# Binder mutations against an HTH cro/C1-type domain protein

The target, an HTH cro/C1-type domain-containing protein from Actinomycetes: MPEPDDGARHSNLADRLNRLFAVVIPAGRTRPYSNPEVARAVSAEGDVQISPQYLWALRNGSRDNPTLKQIEALAAFFGVPPAYFLSDEKAADIDEQLMLLAAARDADVREIMRRSTTLSRPDRQAILRIMQSLTGDAAKGPETPEH

The starting minibinder, 93 residues long: SRERIRELIAELQAKAEEYLERLKGLVDPSVKGKIEEMAEASKGNPKKLNEFVNYLYDQIEAVEDEATKKEAEIVMSDLGDALIAIKKLRAQL

This is the structural model for those sequences.
């Protein structure tokens, strides 16, 4: 639990989960998955239950001890190996692939990255993906015929 | 650098307020006052913030109209994302 309002403390799980939300976009649209969408899909696929509240807690770092089955289910949903959540070394290769996908997307994201120079590169990407999702409905309209 | 972080926080706070106003218009109007009280109580209080977010998700689940519930889920996701981003940025100050 971050003491100075989550200052230097961070959760690798939260960071990686947030990057997946920011980068893995549902087919046929530009807006990222919502927590309820992921929760419903994961809960429907297996014998695990994940609520939107629990996803939010994982993503903000207030919960950091999901079961292995929950990790496996989240990994399967996002199309990454479970090792992405469990191993710093294997995550680095996957993070590079995710950053390439993110960098292809939006000039507004680049502007936010410019403002965020004091954050680590993975944290900058995750936050900038979150910022992009906050503007996604506006961007979705003009880009719908793109697919 | 700290000035840039404060600017991003202010932008995210403005977006969070906008999303909260939209969400209040999508859930049961009888709970608007409680939402406002819990939002105020959550400022600077991480335990109260978690309680507030949990409460908002519960209110969204209770929405009967499916189209309205889906819109509320999207708005709530945007609100939650903004709150997470603010938390991470404050950690850099």
């Amino acid at each position: 639990m971050p003491e100075p309002d989550d200052g230097a403390r961070h959760s690798n799980l939260a960071d990686r989960l947030n990057r997946l939300f920011a980068v893995v976009i549902p087919a046929g649209r530009t807006r990222p998955y919502s927590n309820p969408e992921v929760a419903r899909a994961v809960s429907a696929e297996g014998d695990v239950q994940i609520s939107p509240q629990y996803l939010w807690a994982l993503r903000n770092g207030s919960r950091d001890n999901p079961t292995l089955k929950q990790i496996e289910a989240l990994a399967a949903f996002f199309g990454v190996p479970p090792a992405y959540f469990l191993s710093d070394e294997k995550a680095a290769d996957i993070d590079e692939q995710l950053m390439l996908l993110a960098a292809a997307r939006d000039a507004d994201v680049r502007e936010i990255m410019r403002r965020s120079t004091t954050l680590s590169r993975p944290d900058r990407q995750a936050i900038l993906r979150i910022m992009q999702s906050l503007t996604g409905d506006a961007a979705k309209g003009p880009e719908t015929p793109e697919h | 650098s700290r000035e840039r972080i404060r600017e991003l926080i202010a932008e995210l706070q403005a977006k969070a307020e906008e999303y909260l106003e939209r969400l209040k218009g999508l859930v049961d109007p009888s709970v608007k006052g409680k939402i406002e009280e819990m939002a105020e109580a959550s400022k600077g209080n991480p335990k109260k913030l978690n309680e507030f977010v949990n409460y908002l998700y519960d209110q969204i689940e209770a929405v009967e109209d499916e189209a309205t519930k889906k819109e509320a889920e999207i708005v709530m996701s945007d609100l939650g994302d903004a709150l997470i981003a603010i938390k991470k940025l404050r950690a850099q100050l």

The site centers on the target's Trp56, which shares a helix with Pro52, Gln53, Arg59 and Asn60. Nearby are Asn35, Pro36 and Arg40 on another helix, and a loop carrying Arg31 and Ser34. The binder meets this surface with helices 3 and 4.

All structures and binding changes here come from computer prediction, not experiment. Each variant is compared with the parent sequence, meaning the best design up to that point.

## The surface around the target's Pro36 and Gln53

True or false: relative to the parent sequence, Arg4→Gln/Glu73→His/Lys88→Arg/Ala91→Tyr would favor binding.

False; it is predicted to disfavor binding, and the variant has no reliable placement on the target. In the parent, binder Glu73 rests on target Pro36 and forms a salt bridge with Arg40, a pairing histidine cannot reproduce. Binder Arg4 touches target Arg115, binder Lys88 pairs with target Asp15, and Ala91 has no regular partner. With four mutations together, the cause stays open.

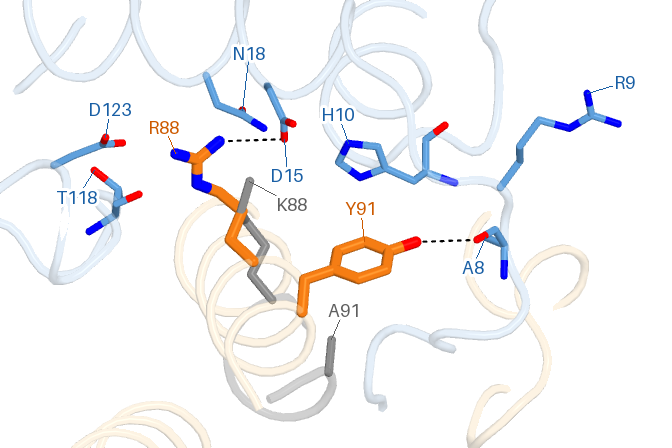
Lys88→Arg/Ala91→Tyr near target Asp15 and Asn18, with old side chains gray, new ones orange and target residues blue. Dashes in these pictures mark polar contacts in a single prediction; some don't hold up in repeat predictions, and the text doesn't count them.

Should the Glu73→Phe variant be considered a downgrade from the parent sequence?

Yes, a large predicted downgrade, with no dependable docking. Phenylalanine could in principle lie against target Pro36, but it offers Arg40 no negative charge. Since this mutation stands alone, it suggests that the salt bridge helps anchor the binder.

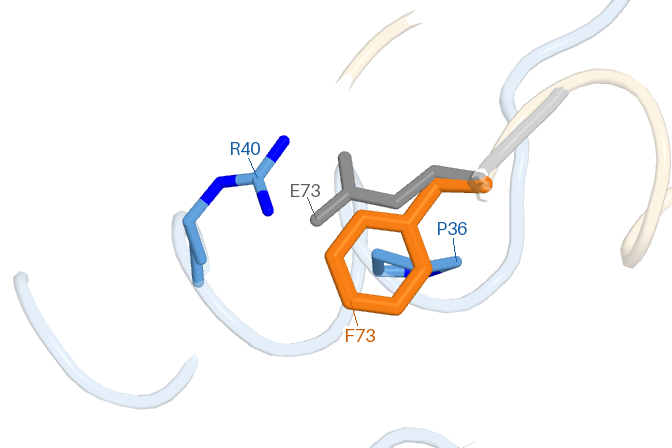
Glu73→Phe, overlaid on the parent's pose, with target Pro36 and Arg40.

Suppose someone swapped in Arg4→Thr/Tyr57→His/Lys88→Arg. Would that be an upgrade?

No, predicted binding falls sharply and the binder's position becomes uncertain. Binder Tyr57, on helix 3, hydrogen-bonds to target Asn35 while its ring fits against Pro36, Pro52 and Gln53. The shorter histidine may be unable to do both jobs, although the mutations at 4 and 88 could also contribute.

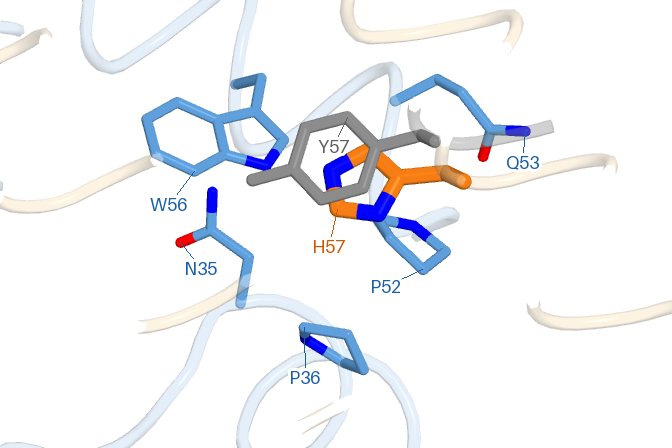
Tyr57→His with target Asn35, Pro36, Pro52 and Gln53.

Is the Asn54→His variant predicted to strengthen or weaken binding?

Neither; predicted binding stays about the same. Histidine leans on target Gln53 as asparagine does, so this helix 3 position seems to accept either polar side chain. A hydrogen bond from binder Asn50 to target Asn60 disappears without evident cost. The parent is kept.

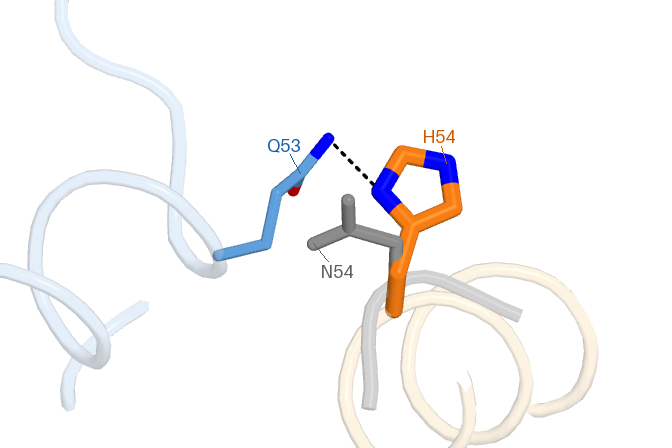
Asn54→His beside target Gln53.

True or false: Ile74→Asp/Ser77→Val/Lys87→His would favor binding.

False; the prediction is for weaker binding, with no clear arrangement of the two chains. Along the parent's helix 4, Ile74 lies against target Arg31, Ser77 sits against Ser34, and Lys87 hydrogen-bonds to the backbone of Asn60. Aspartate might seem a natural partner for arginine, but it gives up isoleucine's nonpolar surface. Valine adds bulk, and histidine lacks lysine's reach. Any of these could be responsible.

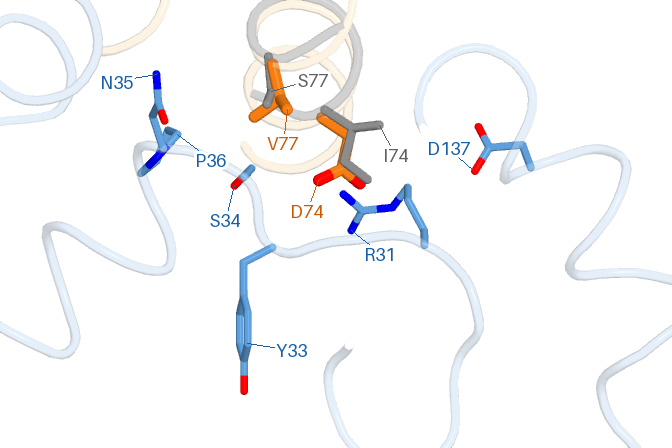
Ile74→Asp/Ser77→Val, overlaid on the parent's pose, near target Arg31 and Ser34.

Does the Glu73→Arg variant count as a downgrade?

Yes, a downgrade in the prediction, again without a trustworthy pose. A positive side chain replaces the partner of target Arg40. Repulsion cannot be the whole story, because uncharged phenylalanine fares even worse. What the two replacements share is the loss of the carboxylate.

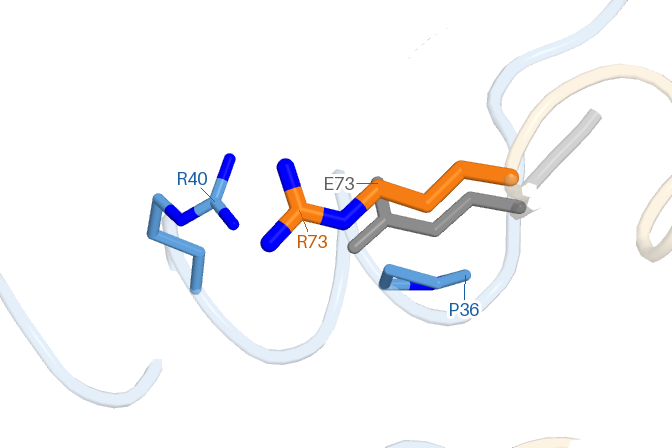
Glu73→Arg with target Pro36 and Arg40.

## Helices 1 and 3 and the rim of the site

Suppose Phe52→Leu were introduced. Would that be an upgrade?

Yes, a large predicted upgrade, and this variant becomes the parent sequence. Neither side chain at binder position 52 keeps contact with the target, yet the binder shifts and its Tyr57 now presses against target Asn35 as well as hydrogen-bonding to it. The smaller leucine may change how helix 3 settles within the binder, though the contacts alone do not explain so large a gain.

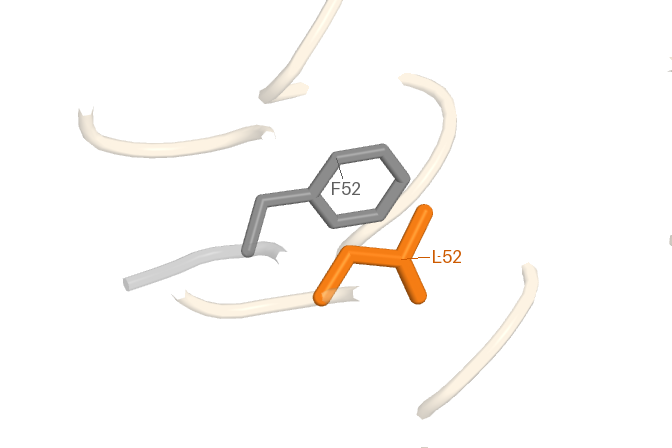
Phe52→Leu, with no target residue near enough to show.

Is Ser1→Trp/Arg4→Asn/Lys15→Ile expected to strengthen or weaken binding?

It is expected to weaken it greatly, leaving no well-defined complex. In the new parent, none of these binder residues, at the N-terminus and in helix 1, touches the target consistently, so lost contacts do not explain the result. Trading polar residues for two hydrophobic ones might disturb the binder's own surface or fold.

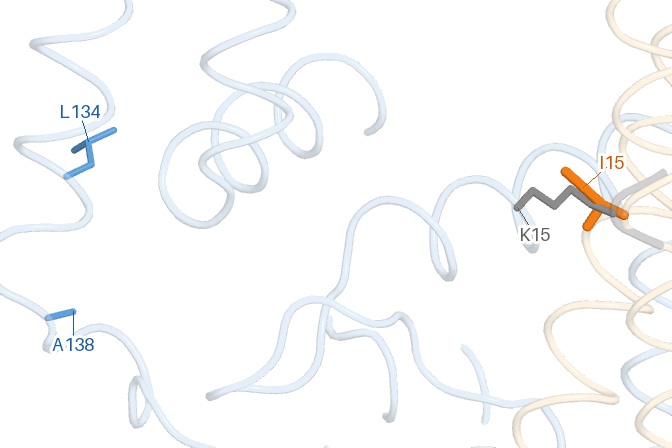
Lys15→Ile near target Leu134 and Ala138.

True or false: Tyr57→Thr/Lys70→Leu/Glu73→Tyr/Ser77→Ile would favor binding.

False; modelled binding is far weaker and the docking is unreliable. Threonine is probably too short to cover target Asn35, Pro36, Pro52 and Gln53, and tyrosine at 73 cannot form the salt bridge with Arg40. Isoleucine may also crowd target Ser34, while binder Lys70 has no stable contact to lose. The individual costs cannot be separated.

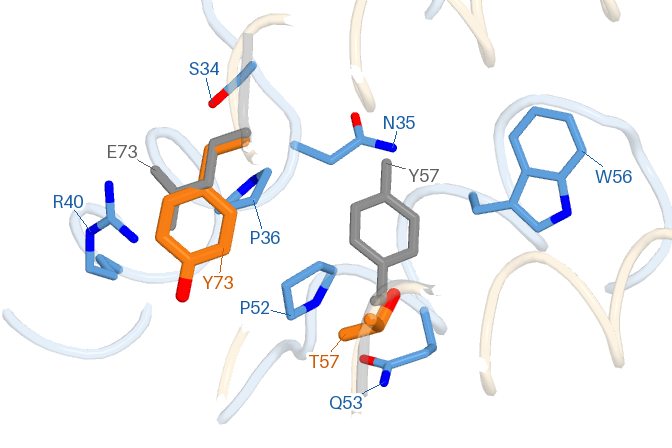
Tyr57→Thr/Glu73→Tyr, overlaid on the parent's pose, with target Asn35, Pro36, Arg40, Pro52 and Gln53.

Should Tyr57→Arg be regarded as a downgrade?

Yes, a severe predicted downgrade, with no convincing placement. This time the loss belongs to binder position 57 alone. Arginine is long and can donate hydrogen bonds, but it is flexible and charged. The patch formed by target Pro36, Pro52 and Gln53 appears to prefer a rigid ring, with a hydroxyl placed for Asn35.

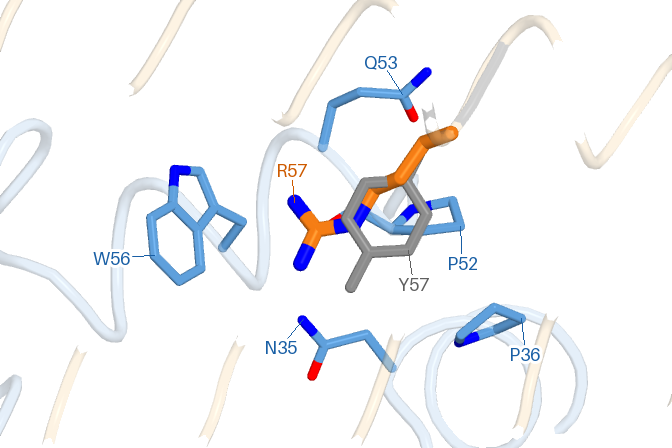
Tyr57→Arg, overlaid on the parent's pose, with target Asn35, Pro36, Pro52 and Gln53.

If someone swapped in Ile74→Trp, would that be an upgrade?

No, a predicted downgrade. Tryptophan keeps isoleucine's contact with target Arg31 and also reaches Ser34 and Glu37. However, the binder moves, and its Tyr57 no longer packs against target Asn35. The bulky ring plausibly gains contacts at the rim at the expense of the central fit.

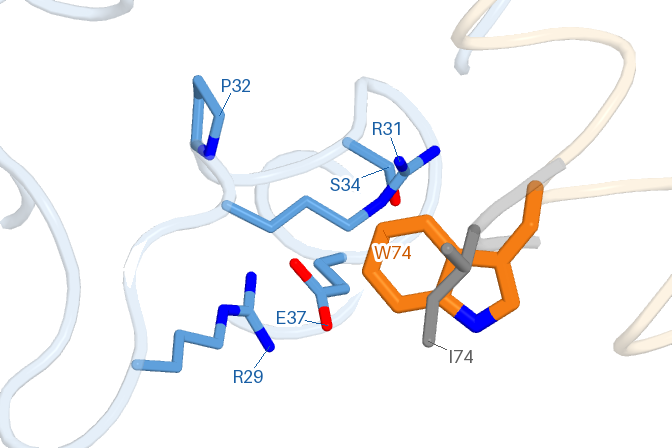
Ile74→Trp with target Arg31, Ser34 and Glu37.

## The target's Trp56 and Arg59, and the binder's outer surface

Is the Lys15→Glu/Gly80→Val/Asp81→Asn variant predicted to strengthen or weaken binding?

It is predicted to strengthen it, and all three mutations pass into the parent sequence. Binder Gly80 only grazes target Trp56, whereas valine supplies a nonpolar side chain that sits against the ring. At 81, a salt bridge with target Arg59 becomes a hydrogen bond. Position 15 stays out of regular contact.

The binder also repositions, bringing its Leu49 against Trp56 but losing the salt bridge from its Asp78 to target Arg31 and the hydrogen bond from its Lys87 to the Asn60 backbone. Better coverage of Trp56 is a reasonable explanation for the gain, though no mutation is tested separately.

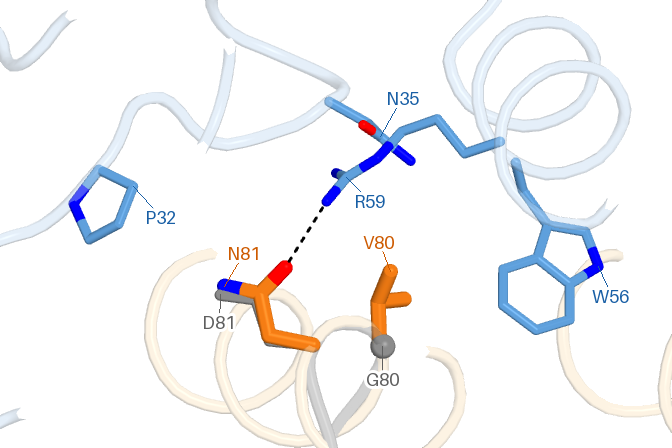
Gly80→Val/Asp81→Asn with target Trp56 and Arg59, the old binder overlaid on the new pose.

True or false: Tyr19→Phe would favor binding.

False; predicted binding is essentially unaffected, and the parent stays. In the starting design, this helix 1 tyrosine hydrogen-bonds to the backbone of target Leu134. In the current parent it has no lasting target contact, nor does phenylalanine, so the hydroxyl appears dispensable.

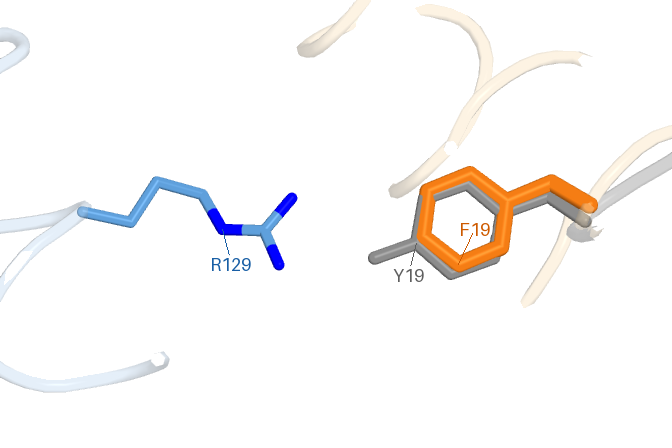
Tyr19→Phe near target Arg129.

Is Arg4→Lys/Glu11→Asn/Glu15→Ile/Leu83→Glu a downgrade from the parent sequence?

Yes, a steep predicted downgrade, and the binder finds no secure position. Only binder Leu83 has a steady partner in the parent, target Trp56. Glutamate would put a negative charge by that ring, which may suit it poorly. The three helix 1 mutations could matter too, particularly as Ile15 also appears in an earlier weakened variant.

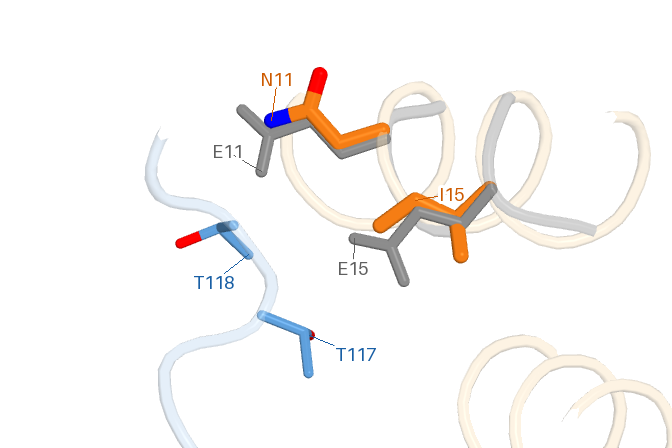
Glu11→Asn/Glu15→Ile, overlaid on the parent's pose, near target Thr117 and Thr118.

Suppose the mutations were Gln13→Glu/Tyr19→Phe/Pro46→Ser/Leu83→Lys. Would that be an upgrade?

Yes, a predicted upgrade, and all four are carried into the parent sequence. Binder Lys83 rests on target Trp56 just as leucine does. Lysine's hydrocarbon stretch can cover an aromatic ring, and its positive tip can interact favorably with one, which would fit the contrast with glutamate. Binder positions 13, 19 and 46 make no steady target contact before or after. Tyr19→Phe is neutral alone, but the gain cannot be assigned to any one mutation.

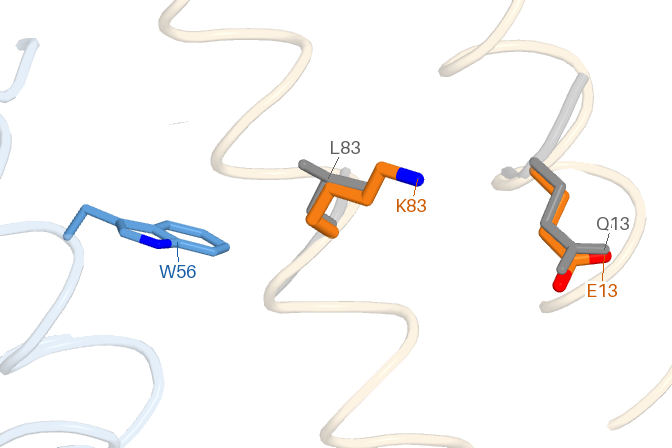
Gln13→Glu/Leu83→Lys, shown with target Trp56.

Would Ile74→Val/Val80→Arg/Asn81→Leu be expected to strengthen or weaken binding?

It is expected to weaken it substantially, with no credible pose. Arginine may be too large for the space binder Val80 fills against target Trp56, and it brings positive charge near target Arg59. Leucine cannot keep Asn81's side-chain hydrogen bond to Arg59, and valine at 74 offers target Arg31 less surface. These possible costs remain entangled.

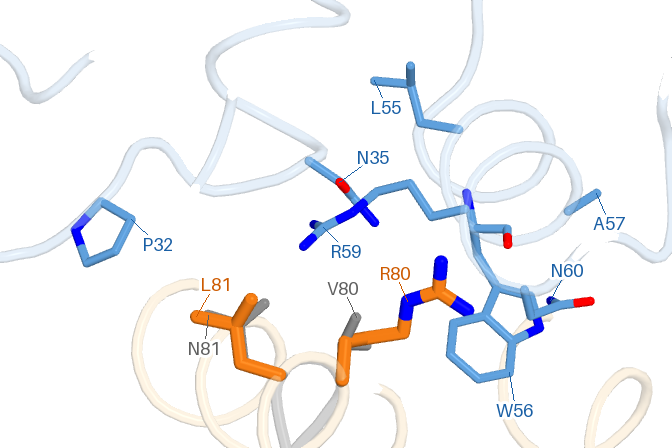
Val80→Arg/Asn81→Leu, overlaid on the parent's pose, with target Trp56 and Arg59.

True or false: Lys24→Glu/Tyr55→Phe/Asp58→Asn/Ile84→Leu would favor binding.

False; computed binding is much weaker, and the binder sits differently on the target. Binder Asp58 hydrogen-bonds to target Gln53, but asparagine holds no such contact. Binder Ile84 nestles against target Asn18, Trp56 and Arg59, whereas leucine merely brushes Arg105. Binder positions 24 and 55 lack steady contacts in both designs. Each swap at 58 and 84 looks mild, so charge or branching may matter there, but the lost contacts could also be a consequence of the move.

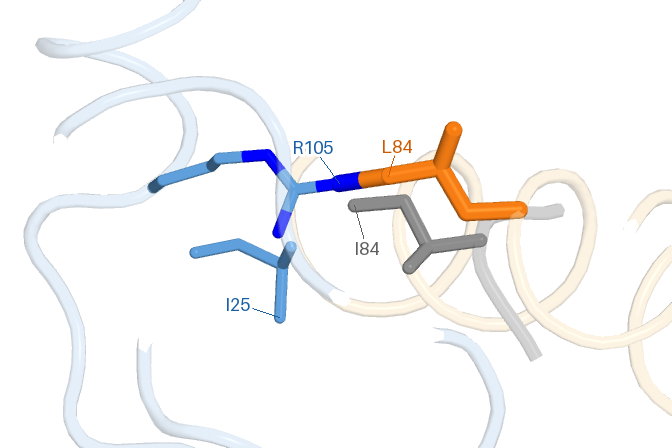
Ile84→Leu near target Ile25 and Arg105, the old binder overlaid on the new pose.

## The resulting design and the site's preferences

The best design overall carries Gln13→Glu/Lys15→Glu/Tyr19→Phe/Pro46→Ser/Phe52→Leu/Gly80→Val/Asp81→Asn/Leu83→Lys. It is predicted to bind far better than the starting design, through a confidently modelled interface.

Its sequence: SRERIRELIAELEAEAEEFLERLKGLVDPSVKGKIEEMAEASKGNSKKLNELVNYLYDQIEAVEDEATKKEAEIVMSDLVNAKIAIKKLRAQL

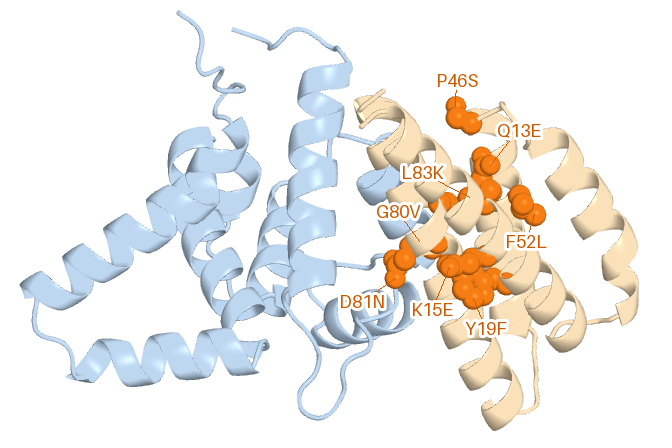
The whole final complex, with the target pale blue, the binder pale orange and side chains that differ from the start as orange spheres.

The predictions favor keeping binder Tyr57, whose ring and hydroxyl serve target Asn35, Pro36, Pro52 and Gln53, and Glu73, whose carboxylate pairs with target Arg40. Every variant replacing either does worse, including single mutations at each.

Around target Trp56, they favor close hydrocarbon contact from binder Leu49, Val53, Val80, Lys83 and Ile84. Polar binder residues surround this patch: Asn50 hydrogen-bonds to target Trp56, Asn60 and Ser62, Asn54 and Asp58 to Gln53, Asn81 to Arg59, and Lys87 once more to the Asn60 backbone. The target's loop is met by a medium-sized nonpolar Ile74 and a small Ser77. Behind the interface, leucine is strongly preferred to phenylalanine at binder position 52.

The predictions argue against removing the ring at 57 or the negative charge at 73, and against tryptophan at 74. On weaker evidence from combined mutations, they also discourage arginine at 80, leucine at 81, glutamate at 83, and even conservative changes at 58 and 84.